# Reading the interface between a nanobody and ecotin

The starting design is a 124-residue nanobody (VHH) that sits against strands and neighbouring loops of its target, ecotin. Structures and binding effects alike come from a computer model's assessment of the interface, not from measurement.

Target sequence: MKKLLLLALLGVALTACANSPKMKPVTQNANDTAPFPNAEVGFTRYAIHLPTIANENNAKVEVIIGKEMNVDCNLQNLGGVVKQEELKGWGYSYYVVEKTFGNISTLMACPEGKNKNQFVTINHKLGLFNYNSSLPLVFYVPNDLQVKYRVWQPKSKIMQAIAE

Starting design: QVQLVESGGGLVQAGGSLRLSCAASGFTSDTGRTAWFRRAPGKEREFVAAITTSGGSTYYTDSVKGRFTISRDHAKNTVSLQMNSLRPEDTAVYYCARRNRPIANNDPEYFEYWGQGTRVTVSA

Modelled complex:
């Protein structure tokens, strides 16, 4: 944990490098940033810690909350509510899953014996999160759920629409 | 419509007992905590006891441990506070409060719903 601190201490001797950004320790716990409360019994606190990347303003984070289930061929969602909350006195956000309502699915006829294990997710309406390596994304979820994430970055050239 | 209604306050001599009840209605979530807070004359509201909404875990401030018992009634949406061995310093208005957020915090600022309070007076 302190390897970068040793390098930073040695580097402080150079006046011309005084404006160089110091390497921040890798954040390993949400409480390194702010006093996020512990999870209630029956809930787990997850934190997404994002590494520093170039052009963070262009990146988004998809947050995926759910659990593995054996389900049929229908499109499946886990019913539930995800709310944004504020850490009092700090202005940071955290997110809570207050309740789940079980599976919500389409009603297609499915071939018998074609059930598969699938990670069934809550259709939360929070959208994509901004990529920020300085702020953990903190989620409180029931113990039977998991929090996963995926980083989105643009790869495509900006294209001109055709005027018609 | 969410509602919390306290009952059971009154006047009692030191060493006596009272049982407070908090009836809850209109709640759709079973997460979080129901708690009792109290406010003595001239003092800030302070935490007394809490129980998780599921009824699994209980918490007490140090000054009431061993004397007060918080419980949930299975038959109703009622949380009770049995107060034994009452002392004059237990004199206060007692408030029932409820939080739906699944966090382990008993600060009053995190409680979304409050009753109107019930007065407990413990005479010397």
């Amino acid at each position: 944990m302190k390897k970068l601190l040793l390098l930073a201490l040695l580097g402080v001797a150079l006046t011309a490098c005084a404006n160089s950004p110091k390497m921040k320790p890798v954040t390993q716990n949400a409480n390194d940033t702010a006093p996020f409360p512990n999870a209630e019994v029956g809930f787990t606190r997850y934190a997404i810690h994002l590494p520093t990347i170039a052009n963070e303003n262009n990146a988004k984070v998809e947050v995926i909350i759910g659990k593995e289930m054996n389900v049929d061929c229908n499109l499946q969602n886990l019913g539930g509510v995800v709310k944004q909350e504020e850490l009092k006195g700090w202005g940071y956000s955290y997110y809570v899953v207050e309740k789940t309502f079980g599976n919500i699915s389409t009603l297609m006829a499915c071939p018998e014996g074609k059930n598969k294990n699938q990670f069934v997710t809550i259709n939360h309406k929070l959208g994509l999160f901004n990529y920020n390596s300085s702020l953990p994304l903190v989620f409180y979820v029931p113990n039977d759920l998991q929090v996963k994430y995926r980083v989105w970055q643009p790869k495509s050239k900006i294209m001109q629409a055709i005027a018609e | 419509q969410v509602q919390l209604v306290e009952s059971g306050g009154g006047l009692v001599q030191a060493g006596g007992s009272l049982r407070l009840s908090c009836a809850a209605s209109g709640f759709t979530s079973d997460t979080g905590r129901t708690a009792w807070f109290r406010r003595a004359p001239g003092k800030e509201r302070e935490f007394v006891a809490a129980i998780t909404t599921s009824g699994g875990s209980t918490y007490y401030t140090d000054s009431v441990k061993g004397r007060f018992t918080i419980s949930r009634d299975h038959a109703k949406n009622t949380v009770s506070l049995q107060m034994n061995s009452l002392r004059p310093e237990d004199t206060a208005v007692y408030y029932c409060a409820r939080r739906n957020r699944p966090i382990a915090n008993n600060d009053p600022e995190y409680f979304e719903y409050w009753g109107q309070g019930t007065r407990v007076t413990v005479s010397a």

Numbering is sequential along each chain and follows no antibody scheme. Of the binding loops, CDR3 makes most of the contact. Its Pro102 and Ala104 form backbone hydrogen bonds with ecotin's Glu40 and Asn38, its Ile103 lies against ecotin's Pro37 and Tyr140, and its Arg101 pairs with ecotin's Glu85. The binder's Arg33, Thr52 and Arg99 gather around target Glu40, while its Thr31 rests on target Phe43.

Each mutant is compared with the parent sequence, meaning the best design so far.

## The strand face and the surroundings of target Glu40

Problem: What happens when the binder's CDR3 takes the change arginine 101 to valine?

Solution: The modelled interaction gets stronger, and this mutant becomes the parent sequence. Arg101 lies against target Glu85 and forms a salt bridge with it. Val101 gives up the charge pair but still touches Glu85 and also meets target Tyr94. An exposed salt bridge often gains little over contact with water, so a compact nonpolar side chain may suit these strands better.

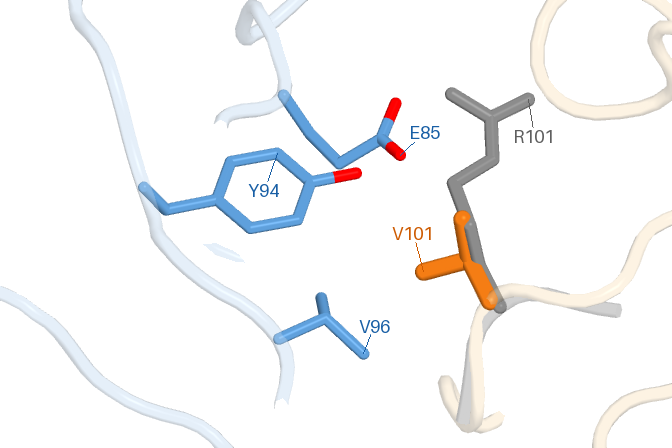
Arginine 101 to valine, with the old side chain in gray, the new one in orange, and target Glu85, Tyr94 and Val96 in blue. Here and below, any dashes link polar atoms that lie close in one sampled model; the discussion ignores those that don't recur across predictions.

Problem: In CDR2, what is the effect of changing glycine 55 to aspartate?

Solution: Predicted binding weakens, so glycine stays. Gly55 has no steady contact with ecotin, and the mutant cannot be placed reliably on the target. The contacts do not explain this loss.

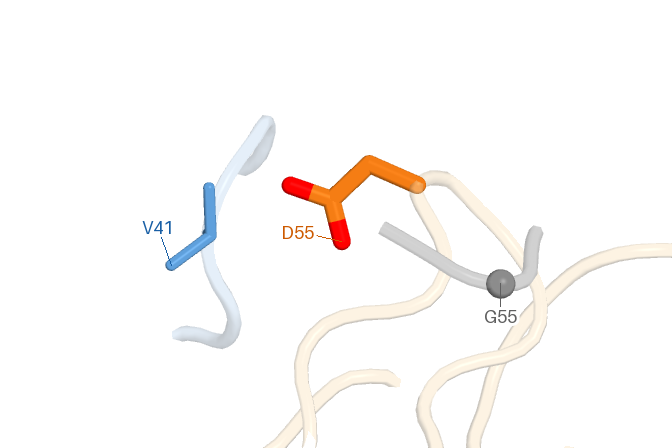
Glycine 55 to aspartate near target Val41, with the mutant laid onto the earlier design's pose.

Problem: How does the design respond to glycine 32 to glutamate in CDR1?

Solution: The modelled interaction becomes much weaker, and the change is dropped. Gly32 only grazes target Glu40, and the mutant has no dependable binding pose. Glutamate might disturb a loop shape that needs glycine, or bring unwelcome negative charge to an acidic region.

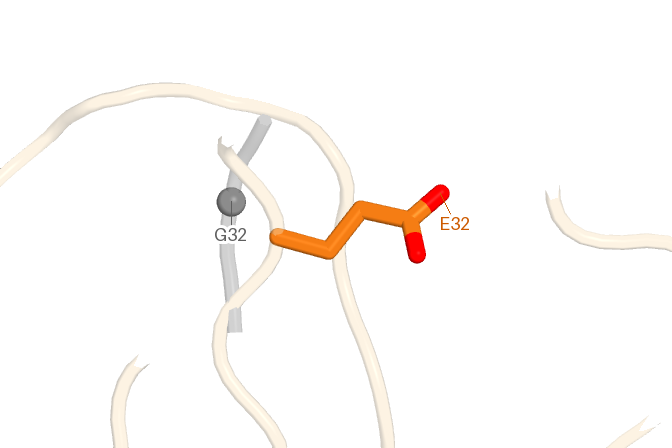
Glycine 32 to glutamate, with no target residue close enough to be drawn.

Problem: What follows from changing tyrosine 110 to methionine in CDR3?

Solution: The result is a weaker modelled interaction, so the parent sequence keeps tyrosine. Its ring lightly touches target Pro37, Leu87, Lys88 and Tyr94, whereas Met110 holds no steady contact. Even glancing contact from a rigid ring seems to offer something that a flexible chain does not.

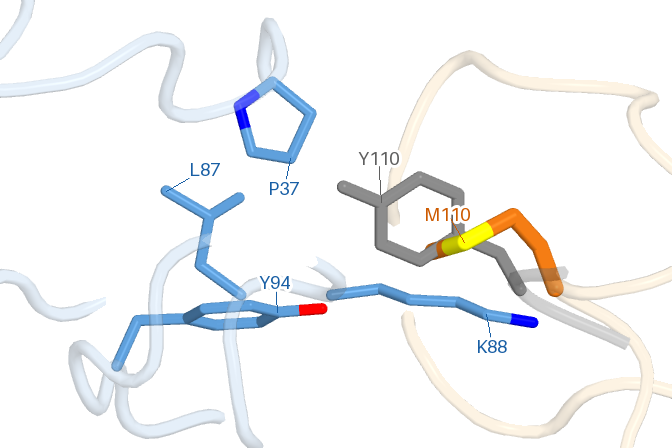
Tyrosine 110 to methionine, with target Pro37, Leu87, Lys88 and Tyr94.

Problem: Does changing tyrosine 59 to phenylalanine in CDR2 alter the prediction?

Solution: Modelled binding stays about the same, and tyrosine is retained. Both rings just brush target Glu40 and Val41. They differ only by a hydroxyl group, which appears to contribute little in this parent sequence.

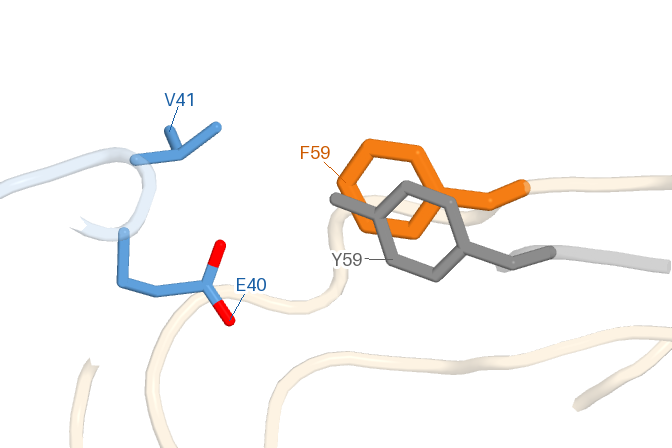
Tyrosine 59 to phenylalanine beside target Glu40 and Val41.

## Where CDR3 meets the target's backbone

Problem: What does proline 102 to histidine do in the middle of CDR3?

Solution: It makes the modelled interaction far weaker and is discarded. Pro102 shares a backbone hydrogen bond with target Glu40 while its ring nestles against target Phe43 and Val96. The mutant yields no trustworthy pose. A larger, more polar side chain may fit this nonpolar spot poorly, and the loop also loses proline's constraint.

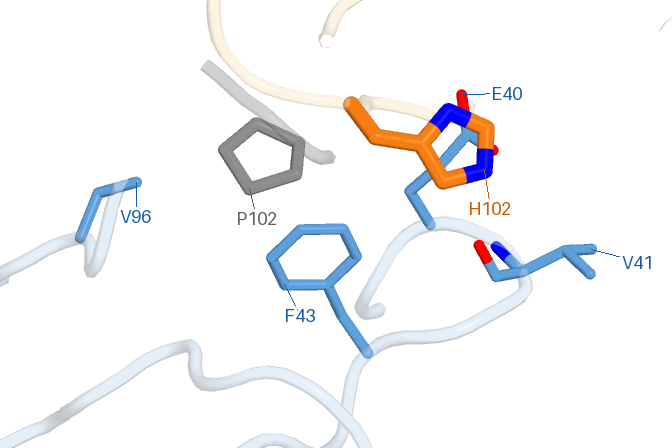
Proline 102 to histidine, with the mutant laid onto the earlier design's pose beside target Glu40, Val41, Phe43 and Val96.

Problem: One position along the binder, how does isoleucine 103 to methionine fare?

Solution: The modelled interaction weakens, and isoleucine remains. Ile103 fits against target Pro37 and Tyr140, but with methionine the binder's placement is uncertain. Both residues are hydrophobic and similar in size, which suggests that isoleucine's branched, less flexible shape matters.

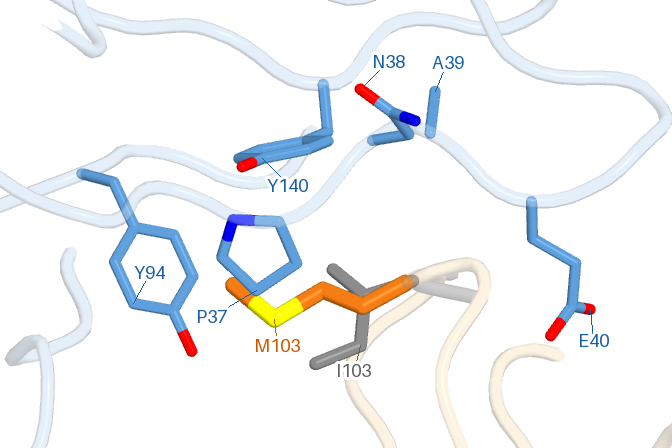
Isoleucine 103 to methionine among target residues including Pro37, Tyr94 and Tyr140.

Problem: What is the outcome of proline 102 to serine in the same loop?

Solution: Predicted binding is much weaker, so proline stays. No reliable pose emerges to show what becomes of the contacts with target Glu40, Phe43 and Val96. Serine is small, so excess bulk cannot account for both this result and the histidine one. Loss of proline's rigid, nonpolar ring is a likelier common cause.

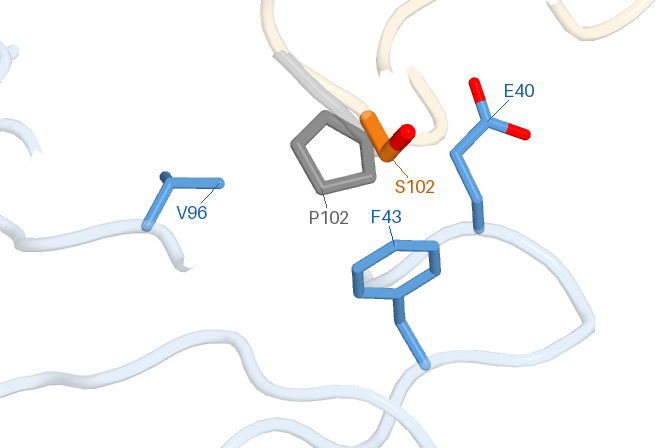
Proline 102 to serine, with target Glu40, Phe43 and Val96.

## Around target Phe43 and the adjoining loop

Problem: In CDR1, what comes of changing threonine 31 to isoleucine?

Solution: A stronger modelled interaction results, and Ile31 joins Val101 in the parent sequence. Thr31 rests on target Phe43, and isoleucine keeps that contact while also reaching target Glu98. Trading a hydroxyl for more hydrocarbon plausibly covers this surface better. The gain comes even though binder Val101 loses its contact with target Tyr94.

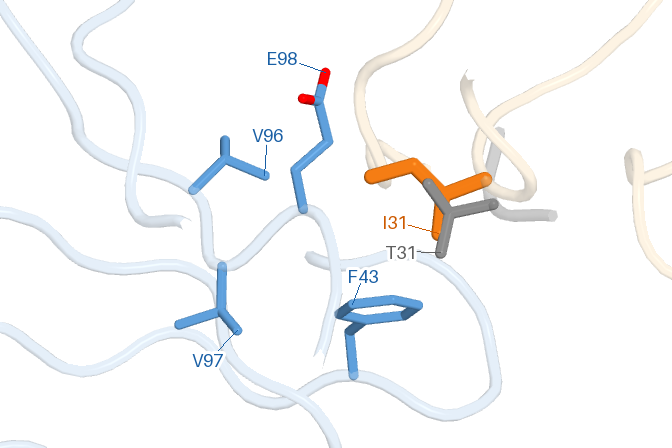
Threonine 31 to isoleucine, with target Phe43, Val96, Val97 and Glu98.

Problem: With Ile31 now in the binder, what does glycine 55 to aspartate do in CDR2?

Solution: Once again the modelled interaction gets weaker, and the change is left behind. Gly55 has no lasting contact, while Asp55 this time skims target Val41. So faint a contact explains little. The two losses could reflect a loop that prefers glycine, or the cost of added negative charge.

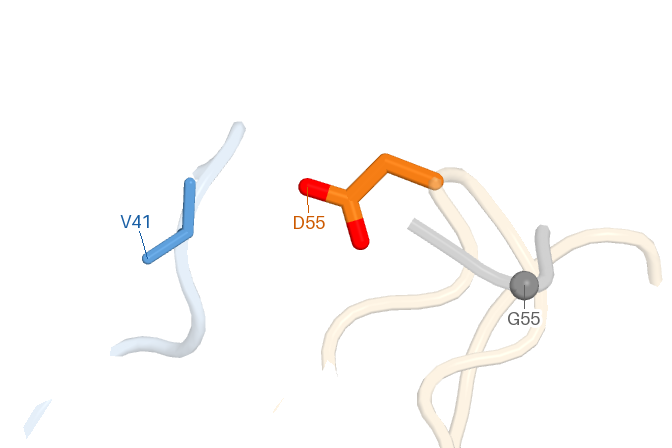
Glycine 55 to aspartate near target Val41, with the old binder laid onto the new pose.

Problem: How does CDR3 respond to proline 102 to phenylalanine?

Solution: Modelled binding weakens sharply, and the parent sequence stands. Proline's fit against target Phe43 and Val96, with its backbone bond to Glu40, gives way to an uncertain pose. Hydrophobicity alone is apparently insufficient. Histidine, serine and phenylalanine together point to a need for proline's particular shape and backbone constraint.

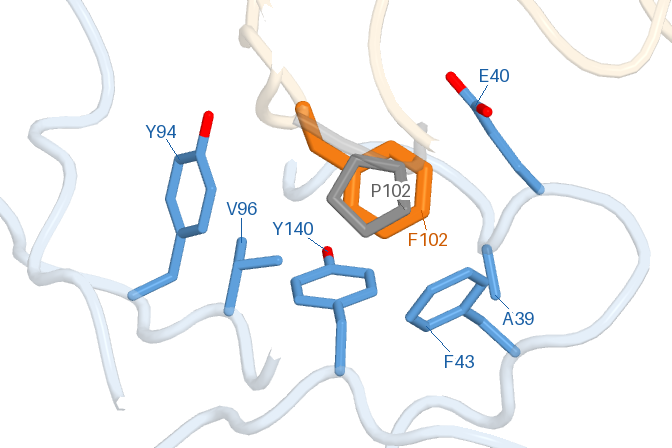
Proline 102 to phenylalanine among target residues including Glu40, Phe43, Val96 and Tyr140.

Problem: What is predicted for arginine 33 to asparagine in CDR1?

Solution: The modelled interaction is far weaker, so arginine is kept. Arg33 lies along target Glu40 and forms a salt bridge with it, whereas the mutant has no convincing placement. Asparagine, short and neutral, probably replaces neither the reach nor the charge. Compared with the dispensable arginine at binder position 101, this suggests that salt bridges differ greatly in value.

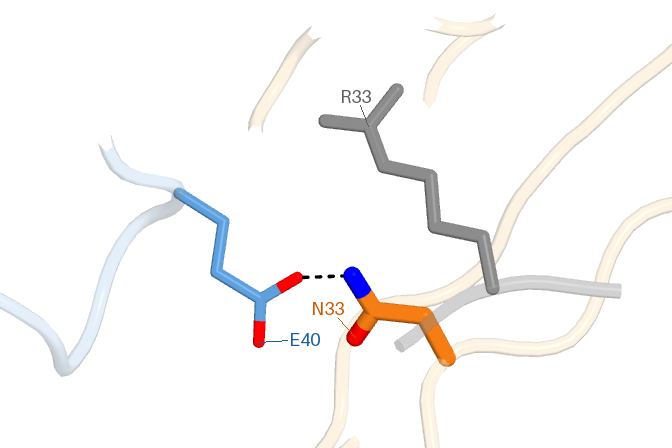
Arginine 33 to asparagine beside target Glu40.

## CDR3 and the loops around target Pro37 and Leu87

Problem: What happens with tyrosine 110 to tryptophan in CDR3?

Solution: The modelled interaction gets much stronger, and Trp110 enters the parent sequence. Before the change, Tyr110 only brushes target Pro35, Pro37 and Leu87. Tryptophan settles firmly against target Pro37, Leu87 and Tyr94. Its larger double ring seems to span a hydrophobic patch that tyrosine hardly reaches.

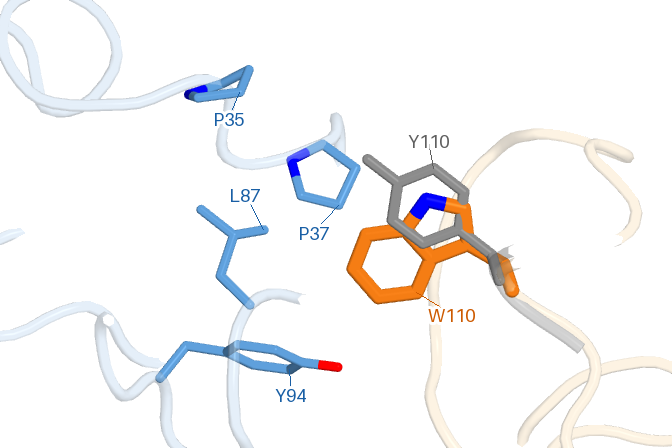
Tyrosine 110 to tryptophan, with target Pro35, Pro37, Leu87 and Tyr94.

Problem: Farther along CDR3, what is the effect of glutamate 112 to aspartate?

Solution: Predicted binding is essentially unchanged, and glutamate stays. Glu112 has no steady target contact in this parent sequence, while Asp112 forms a salt bridge with target Lys88. The new attraction may be offset by the cost of drawing both charges away from water.

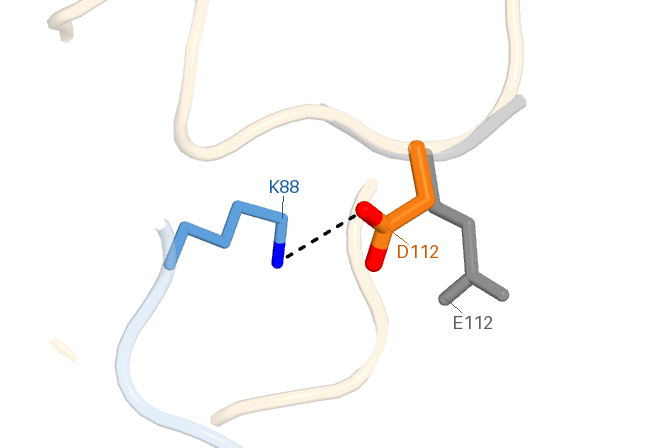
Glutamate 112 to aspartate beside target Lys88.

Problem: How does alanine 104 to arginine in CDR3 affect the design?

Solution: It weakens the modelled interaction and is not carried forward. Both residues touch target Asn38 and make the same backbone hydrogen bond with it, so the local contacts do not explain the result. Elsewhere, binder Tyr59 loses a hydrogen bond that it makes to target Glu40 in the current parent sequence. The long side chain may shift how the binder sits.

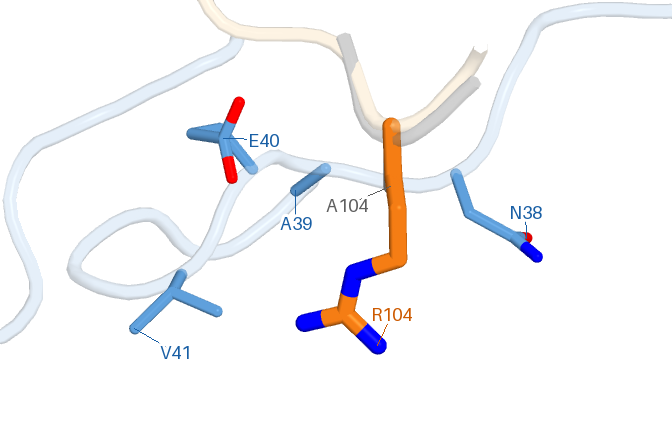
Alanine 104 to arginine, with target Asn38, Ala39, Glu40 and Val41.

Problem: What does tryptophan 110 to glycine do in CDR3?

Solution: The modelled interaction becomes much weaker, so tryptophan remains. Gly110 keeps none of the packing against target Pro37, Leu87 and Tyr94, and the hydrogen bond from binder Tyr59 to target Glu40 also disappears. Taken with methionine and tyrosine, this suggests that the position rewards a broad aromatic surface.

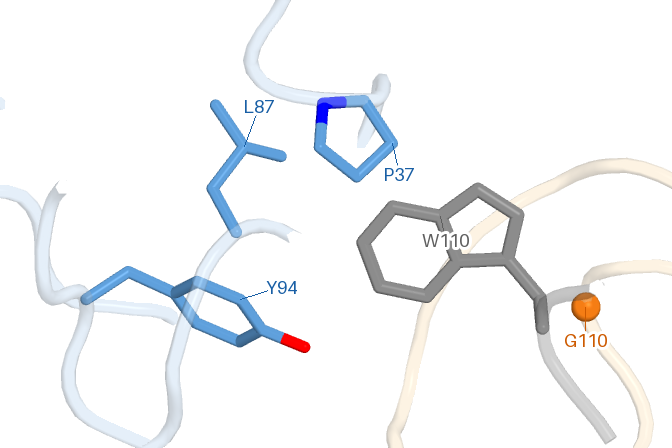
Tryptophan 110 to glycine, with target Pro37, Leu87 and Tyr94.

## The whole interface

The best design carries arginine 101 to valine, threonine 31 to isoleucine and tyrosine 110 to tryptophan. Its modelled interaction is far stronger than the starting design's, and its interface is predicted with confidence.

Final design: QVQLVESGGGLVQAGGSLRLSCAASGFTSDIGRTAWFRRAPGKEREFVAAITTSGGSTYYTDSVKGRFTISRDHAKNTVSLQMNSLRPEDTAVYYCARRNVPIANNDPEWFEYWGQGTRVTVSA

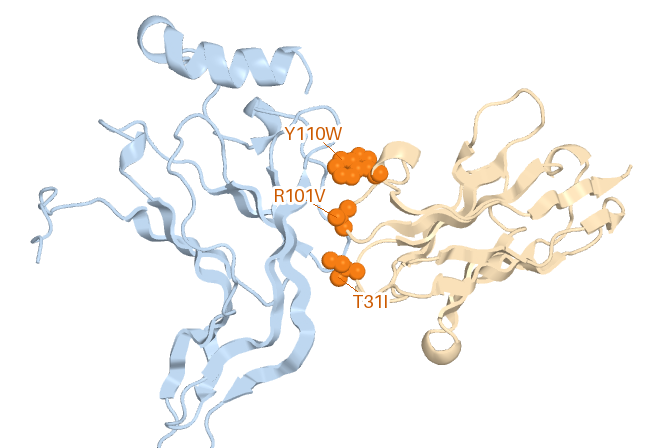
The final complex, with ecotin in pale blue, the binder in pale orange, and side chains that differ from the start as orange spheres.

The predictions favor a binder that covers ecotin's nonpolar surfaces with well-fitted side chains. Binder position 110 does best with a large aromatic ring across target Pro37, Leu87 and Tyr94. Branched hydrophobic residues suit the other packing sites: in the final design, Ile31 meets target Phe43 and Glu98, Val101 meets target Glu85 and Val96, and Ile103 meets target Pro37 and Tyr140.

They also favor keeping the binder's rigid Pro102 and small Ala104, whose backbones pair with target Glu40 and Asn38, along with the long, positive Arg33 against target Glu40.

The changes to avoid, by these predictions, are replacing the binder's Pro102 or Arg33, removing the ring at 110, putting methionine at 103 or arginine at 104, and exchanging Gly32 or Gly55 for an acidic residue. An extra salt bridge need not help, and each predicted gain here comes with added packing.